# Side-chain substitutions in an antibody Fv designed against glutathione S-transferase

The target was an Actinomycetes glutathione S-transferase: MTFTADVLVHLCGAEQWAQARRDGAISPADGAEFIHLSSPGQVHLPANRLFRGRRDLVLLHIDPARLDAPVRWEPGVATDPESMLFPHLYGTLPVAAVTRVTAYPPDPDGGFAPIGPAQGPSPEST

The starting Fv comprised these heavy and light variable domains: VH: QITLKESGPTLVKPTQTLTLTCTVSGFSLTVYFVNWIRQPPGKALEWLGVIYSSGNTGYNAAFMSRLTITKDNSKNQVVLTMNNMDPVDTATYYCAREVIFQSGFSLDYWGQGTLVTVSS VL: DIQMTQSPSSLSASVGDRVTITCKASQDVNDDLAWYQQKPGKAPKLLIYDASSRFTGVPDRFSGSGYGTDFTFTISSLQPEDIATYFCQQLDGKTDTFGQGTKLEIK

In silico complex, binder last:
Amino acid sequence: MTFTADVLVHLCGAEQWAQARRDGAISPADGAEFIHLSSPGQVHLPANRLFRGRRDLVLLHIDPARLDAPVRWEPGVATDPESMLFPHLYGTLPVAAVTRVTAYPPDPDGGFAPIGPAQGPSPEST
Amino acid sequence: QITLKESGPTLVKPTQTLTLTCTVSGFSLTVYFVNWIRQPPGKALEWLGVIYSSGNTGYNAAFMSRLTITKDNSKNQVVLTMNNMDPVDTATYYCAREVIFQSGFSLDYWGQGTLVTVSS
Amino acid sequence: DIQMTQSPSSLSASVGDRVTITCKASQDVNDDLAWYQQKPGKAPKLLIYDASSRFTGVPDRFSGSGYGTDFTFTISSLQPEDIATYFCQQLDGKTDTFGQGTKLEIK
Repeated sequence: MTFTADVLVHLCGAEQWAQARRDGAISPADGAEFIHLSSPGQVHLPANRLFRGRRDLVLLHIDPARLDAPVRWEPGVATDPESMLFPHLYGTLPVAAVTRVTAYPPDPDGGFAPIGPAQGPSPEST
Repeated sequence: QITLKESGPTLVKPTQTLTLTCTVSGFSLTVYFVNWIRQPPGKALEWLGVIYSSGNTGYNAAFMSRLTITKDNSKNQVVLTMNNMDPVDTATYYCAREVIFQSGFSLDYWGQGTLVTVSS
Repeated sequence: DIQMTQSPSSLSASVGDRVTITCKASQDVNDDLAWYQQKPGKAPKLLIYDASSRFTGVPDRFSGSGYGTDFTFTISSLQPEDIATYFCQQLDGKTDTFGQGTKLEIK
């Protein structure tokens, strides 16, 4: 079964994005095999888990058709339910795949609000 | 209410070191980036470099051997240091705030600029 | 570095005219292009970001379009206060680069 999404997002710091534009791509962190992506409806979950209170975050909106590396839908952490899958990009994220960048500030309490309708991956018809 | 202001104007002699201070107001240096740009008389603007919210920097390769940008977040100051000045470096120097919109960055607020003259 | 070729270098037009200025990038910059207005003795002011989005407070007679390498800036009805030099800037490469500018004068 193959999952697809119309748009994917990557959550990162504005500074990391500024440097990636100059480098042409974002690579997986040292020792990692993939880059964490999200659907728009789920991105607040990793934002609240990993980045609570940060005021320097941006969302990179990604056209999946412009990715050169495979995307696999997998649990974000081992404790996630099997129905809660996140897209993992196994390779570099080219800057050319980023179609839009938006600021993602926290609420006054440091939490991050959802940015749209909750959308998990959509199974392709088979 | 967002302002940036460069120190000066400044006269330096060839080979001397230029130091310019950009004082900012109305925004935090821990969130926004500050760029330095110069405009030689009658010529195009030239990007010199950026200091990010973390204090990391990016420099134009043509200047990086003699250019340093630093900041003090508590004093709202960004400092440009450029070594070994030459008459061709005579220009108006600007600091500008960088912020993210849509798919890229833009320089949304600029200082008024400061004239730096390099002559013997 | 990405080269920005701006044309024309100067332009004279009458109040009420439609004015068009172009920038061409030597490499694809997507929509990471900004347009600035600089009046004599003043700092540049941002007009257009992301190729086509108008910055806050900018009159709607100013517009931009384009994607990739070819970009257009338009003043739909020229006003006397629009006398200035206009610059494009690409923000996609390792080094930001600017067009040489277009000096706009009123006939």

Binder residues carry the prefix H: (heavy) or L: (light), and target residues carry none. Numbering is sequential along each chain and follows no antibody scheme.

The site comprised a helical face presenting Ala14, Glu15, Trp17, Ala18, Gln19, Arg21 and Arg22, together with nearby Val95, Val98 and the strand residues Val58 and Thr99 to Ala103. All structures and effects on binding were a model's predictions, plausible perhaps, but never measured.

## 1. L:Asp92→Phe

In the starting design, the first baseline, L:Asp92 of CDR-L3 only grazed Arg21. With phenylalanine there, the model judged the Fv far more likely to bind, and this candidate became the baseline.

The ring packed against Trp17 and Val95, a nonpolar patch that probably suited it better than a carboxylate. Hydrogen bonds also formed from H:Tyr52, H:Gln102 and L:Asn30 to the backbones of Ala18, Ala103 and Val98, respectively, while H:Phe33 and H:Ile100 lost their packing on Ala14.

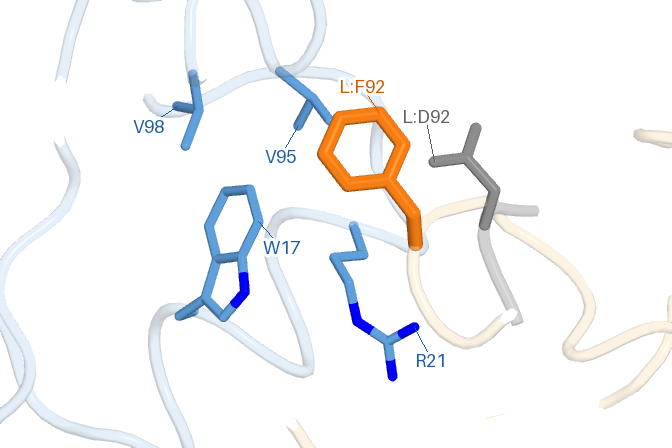
L:Asp92→Phe, with the old side chain in gray, the new in orange, and target residues Trp17, Arg21, Val95 and Val98 in blue. Here and below, any dashes link polar atoms that lie close in one sampled model; the text counts only contacts that most of the models share.

## 2. L:Thr95→Val

L:Thr95, also in CDR-L3, made marginal contact with Arg22. Valine left the predicted likelihood of binding about the same, and the baseline stood. The similarly shaped side chain touched Arg22 just as lightly, suggesting that the threonine hydroxyl contributed little.

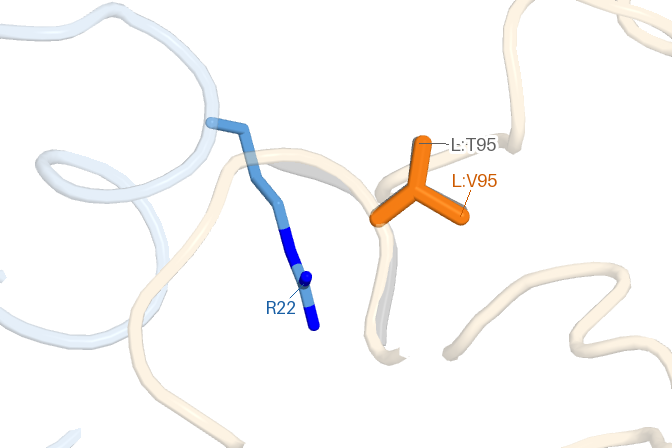
L:Thr95→Val beside Arg22.

## 3. L:Thr95→Tyr

The same threonine at the fringe of Arg22 was next replaced by tyrosine. This candidate was less likely to bind, by the model, and was set aside. Tyrosine gained no real hold on Arg22, and the losses nearby included the L:Asp96 salt bridge to that arginine. Since valine was tolerated, the bulky ring may have disturbed the loop.

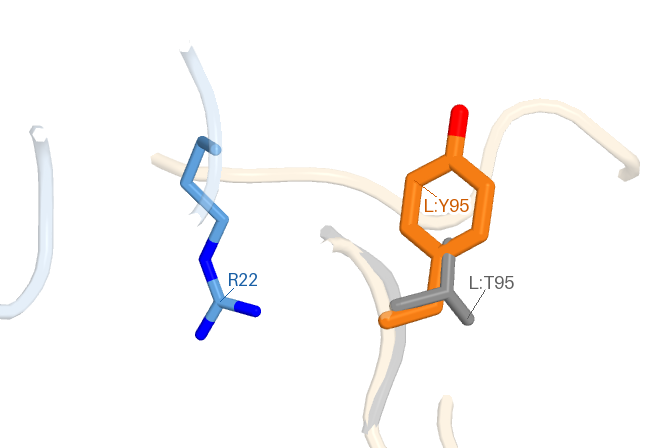
L:Thr95→Tyr beside Arg22.

## 4. H:Phe33→Leu

H:Phe33 of CDR-H1 rested against Glu15. Leucine made binding far less likely in the model and was not kept. It scarcely reached Glu15, and CDR-H3 contacts rearranged, with H:Gln102 losing its backbone bond to Ala103. The ring may therefore have supported that loop as well as covering the helix.

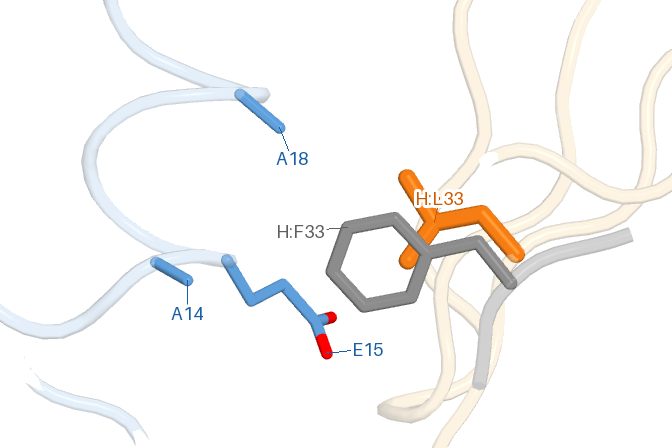
H:Phe33→Leu with Ala14, Glu15 and Ala18.

## 5. H:Ser103→Ala

In CDR-H3, H:Ser103 brushed Arg100, Val101 and Thr102. The model found the alanine candidate about as likely to bind as the baseline, which was retained. Light contact with Val101 and Thr102 persisted, and the hydroxyl appeared dispensable. L:Phe92 lost its packing against Trp17 without evident cost.

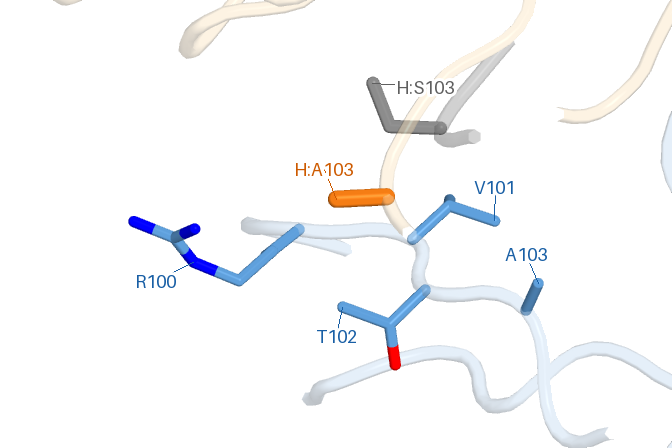
H:Ser103→Ala alongside Arg100 to Ala103.

## 6. L:Asn30→Leu

L:Asn30 of CDR-L1 lay against Thr99 and hydrogen-bonded to the Val98 backbone. Substituting leucine raised the predicted likelihood of binding, and the change joined L:Phe92 in the baseline.

Leucine kept the Thr99 packing without the hydrogen bond. Elsewhere, H:Ile100 traded Val58 for Ala14, H:Phe105 gained packing on Arg21, and L:Asp96 lost its salt bridge to Arg21. An amide must shed water to bond at an interface, so a nonpolar contact may have been the better bargain.

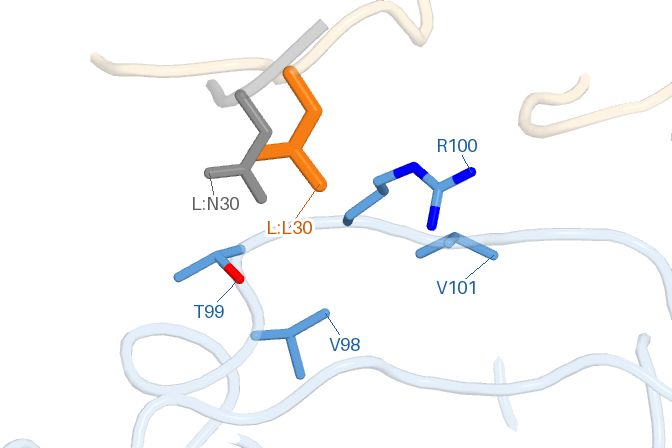
L:Asn30→Leu with Val98, Thr99, Arg100 and Val101.

## 7. H:Gln102→Trp

H:Gln102 of CDR-H3 shared a backbone-to-backbone hydrogen bond with Ala103. By the model, the tryptophan candidate was less likely to bind, so glutamine stayed. The bond survived, the indole packed against Thr102 and Ala103, and L:Tyr67 reached Pro121. These added contacts did not explain the decline.

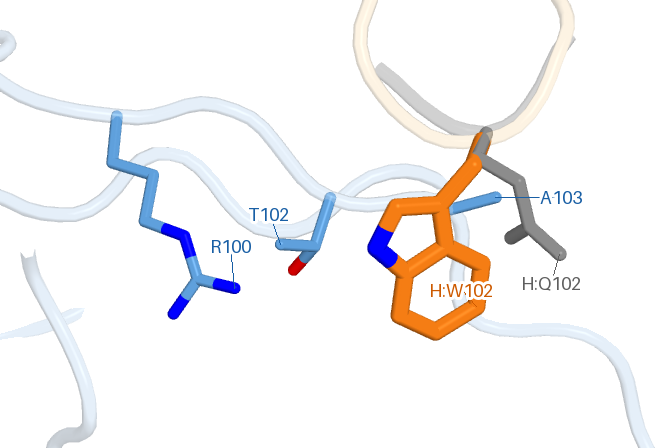
H:Gln102→Trp near Arg100, Thr102 and Ala103.

## 8. L:Asp32→Gln

L:Asp32 of CDR-L1 made only glancing contact with Arg21. Modelled binding was neither clearly more nor less likely with glutamine, and the baseline was unchanged. The new side chain skimmed Val101 instead, while Arg21 regained the L:Asp96 salt bridge and lost H:Phe105 packing. The charge at this position seemed to matter little.

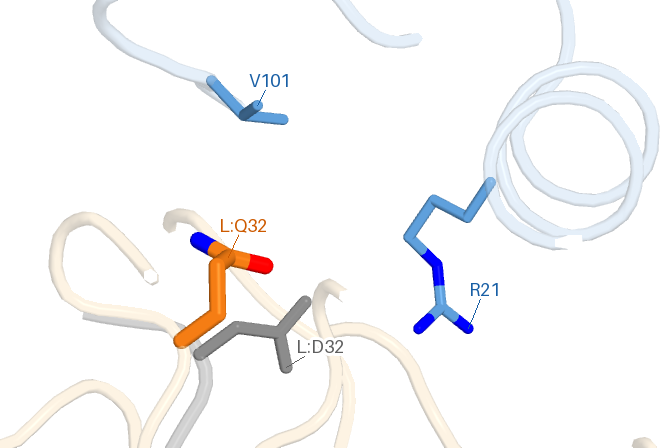
L:Asp32→Gln with Arg21 and Val101.

## 9. H:Phe105→Leu

H:Phe105 of CDR-H3 lay across Ala14, Trp17, Ala18 and Arg21. The predicted likelihood of binding fell sharply with leucine, and the candidate was dropped. Only faint contacts with Ala18 and Arg21 remained, and H:Ser54 lost its backbone bond to Glu15. Spanning successive helical turns probably required the broad aromatic face.

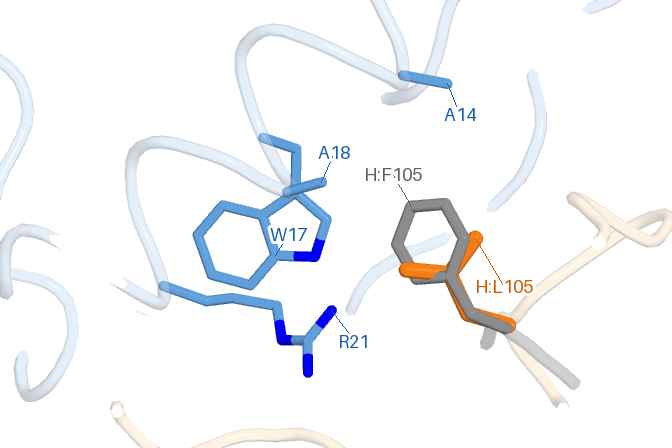
H:Phe105→Leu with Ala14, Trp17, Ala18 and Arg21.

## 10. H:Tyr52→Trp

In CDR-H2, H:Tyr52 covered Glu15, Ala18 and Gln19 and hydrogen-bonded to Arg22. Tryptophan left the Fv less likely to bind, according to the model, and was not adopted. It packed against all these residues but lacked the hydrogen bond, and H:Phe105 lost its packing on Ala18. A new L:Gly93 backbone bond to Arg22 apparently did not compensate.

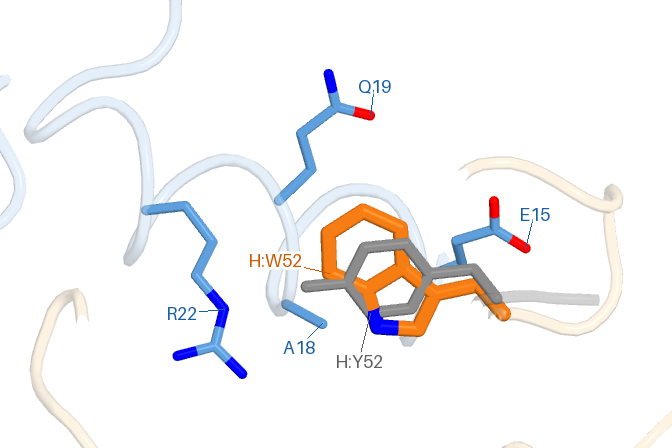
H:Tyr52→Trp with Glu15, Ala18, Gln19 and Arg22.

## 11. H:Ser54→Tyr

H:Ser54 of CDR-H2 hydrogen-bonded to Glu15 through both backbone and side chain. The model rated the tyrosine candidate far less likely to bind, and serine was retained. The backbone bond remained, but packing replaced the side-chain bond. Serine's short reach presumably placed a hydroxyl at the carboxylate in a way that tyrosine could not.

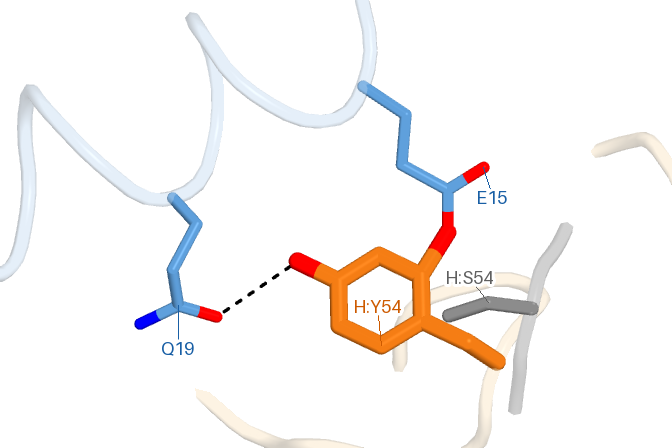
H:Ser54→Tyr near Glu15 and Gln19.

## 12. H:Ile100→Asn

H:Ile100 of CDR-H3 sat against Ala14. With asparagine, binding became far less likely in the model, so the baseline stood. The amide hardly touched Ala14 and Asp56, and the Fv shifted on the target. The H:Gln102 bond to Ala103, H:Phe105 packing on Ala14 and the L:Asp96 salt bridge to Arg22 were lost. A polar group seemed ill suited to this largely nonpolar spot.

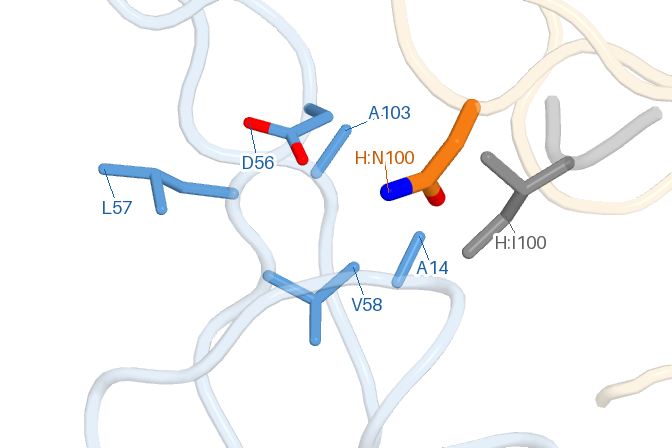
H:Ile100→Asn with Ala14, Asp56, Leu57, Val58 and Ala103.

## 13. H:Glu98→Gln

H:Glu98 of CDR-H3 had only slight contact with Arg21. Its neutral counterpart gave a candidate predicted to be far less likely to bind, which was discarded. Glutamine made no consistent target contact, and H:Gln102 lost its bond to Ala103. The direct contacts hardly explained so large an effect; the charge may have attracted Arg21 or organized the loop.

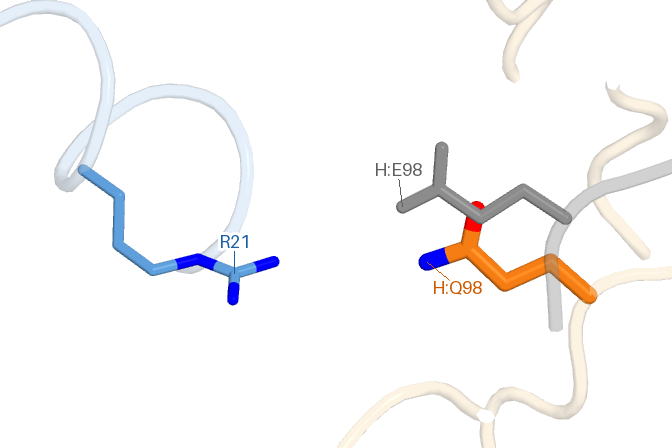
H:Glu98→Gln near Arg21.

## 14. H:Ile100→Phe

H:Ile100, which packed against Ala14, was next replaced by phenylalanine. This candidate was more likely to bind, by the model, and became the baseline.

The ring kept Ala14 and extended to Val58, Val101, Thr102 and Ala103, while L:Asp96 regained its salt bridge to Arg21. The order of asparagine, isoleucine and phenylalanine suggested a preference for a nonpolar side chain large enough to bridge helix and strands.

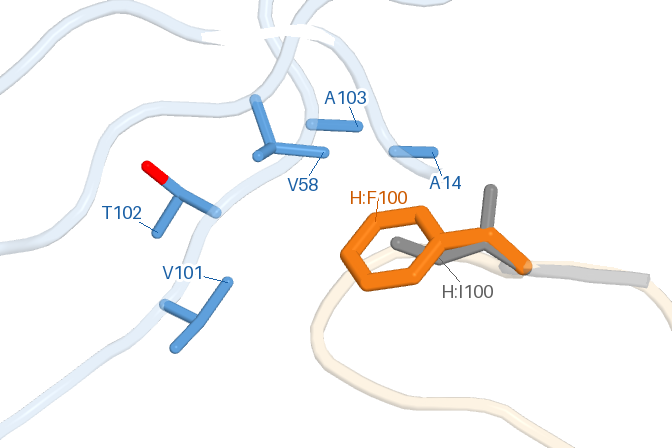
H:Ile100→Phe with Ala14, Val58, Val101, Thr102 and Ala103.

## 15. L:Leu91→Trp

L:Leu91 of CDR-L3 hydrogen-bonded to Arg21 through its backbone. Tryptophan made no appreciable difference to the modelled chance of binding, and leucine stayed. The bond persisted and no packing was added, consistent with a position that acted mainly through its main chain.

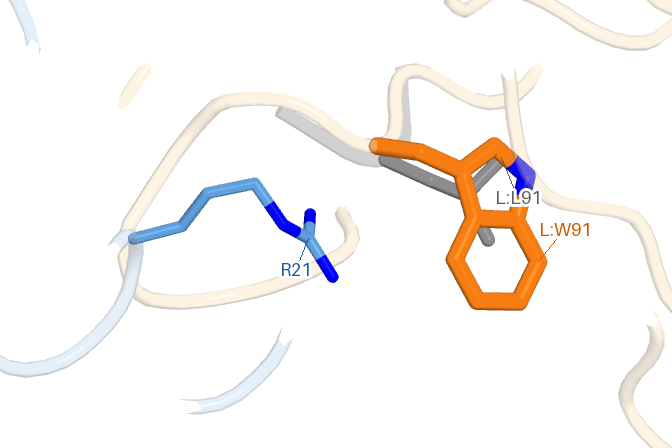
L:Leu91→Trp beside Arg21.

## The final design and the preferences of the site

Candidate 14, carrying L:Asp92→Phe, L:Asn30→Leu and H:Ile100→Phe, was the best overall. Its interface was predicted with confidence, and the model found it far more likely to bind than the starting Fv.

Its sequence was: VH: QITLKESGPTLVKPTQTLTLTCTVSGFSLTVYFVNWIRQPPGKALEWLGVIYSSGNTGYNAAFMSRLTITKDNSKNQVVLTMNNMDPVDTATYYCAREVFFQSGFSLDYWGQGTLVTVSS VL: DIQMTQSPSSLSASVGDRVTITCKASQDVLDDLAWYQQKPGKAPKLLIYDASSRFTGVPDRFSGSGYGTDFTFTISSLQPEDIATYFCQQLFGKTDTFGQGTKLEIK

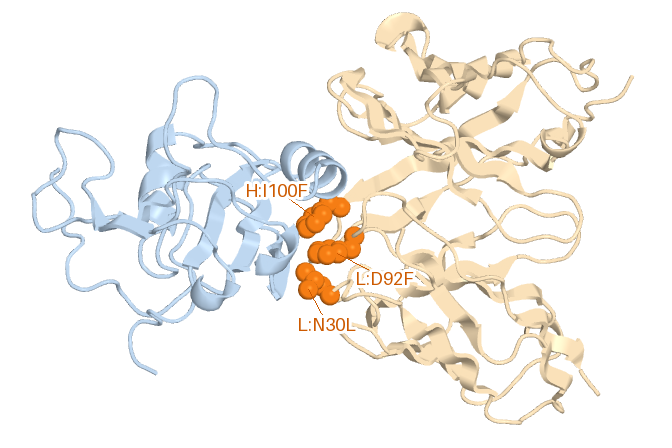
The final complex, with the target in pale blue, the binder in pale orange and the substituted side chains as orange spheres.

The predictions favored an interface carried by aromatic rings: H:Phe105 across the helix, H:Phe33 against Glu15, H:Phe100 between helix and strands, and L:Phe92 on Trp17 and Val95. Nonpolar L:Leu30 was preferred beside Thr99. The target's charged residues were best served by well-placed polar partners, namely small H:Ser54 at Glu15, H:Tyr52 at Arg22 and acidic H:Glu98 near Arg21. L:Asp96, never itself varied, paired with both arginines, and H:Gln102 supplied a backbone bond to Ala103.

The predictions disfavored leucine in place of H:Phe33 or H:Phe105, a polar amide at H:100, and loss of the charge at H:98. They also disfavored larger aromatic residues at H:52, H:54, H:102 and L:95, even where these added packing. Extra bulk appeared to help chiefly where it met nonpolar target surface and left the polar contacts with Glu15 and Arg22 intact.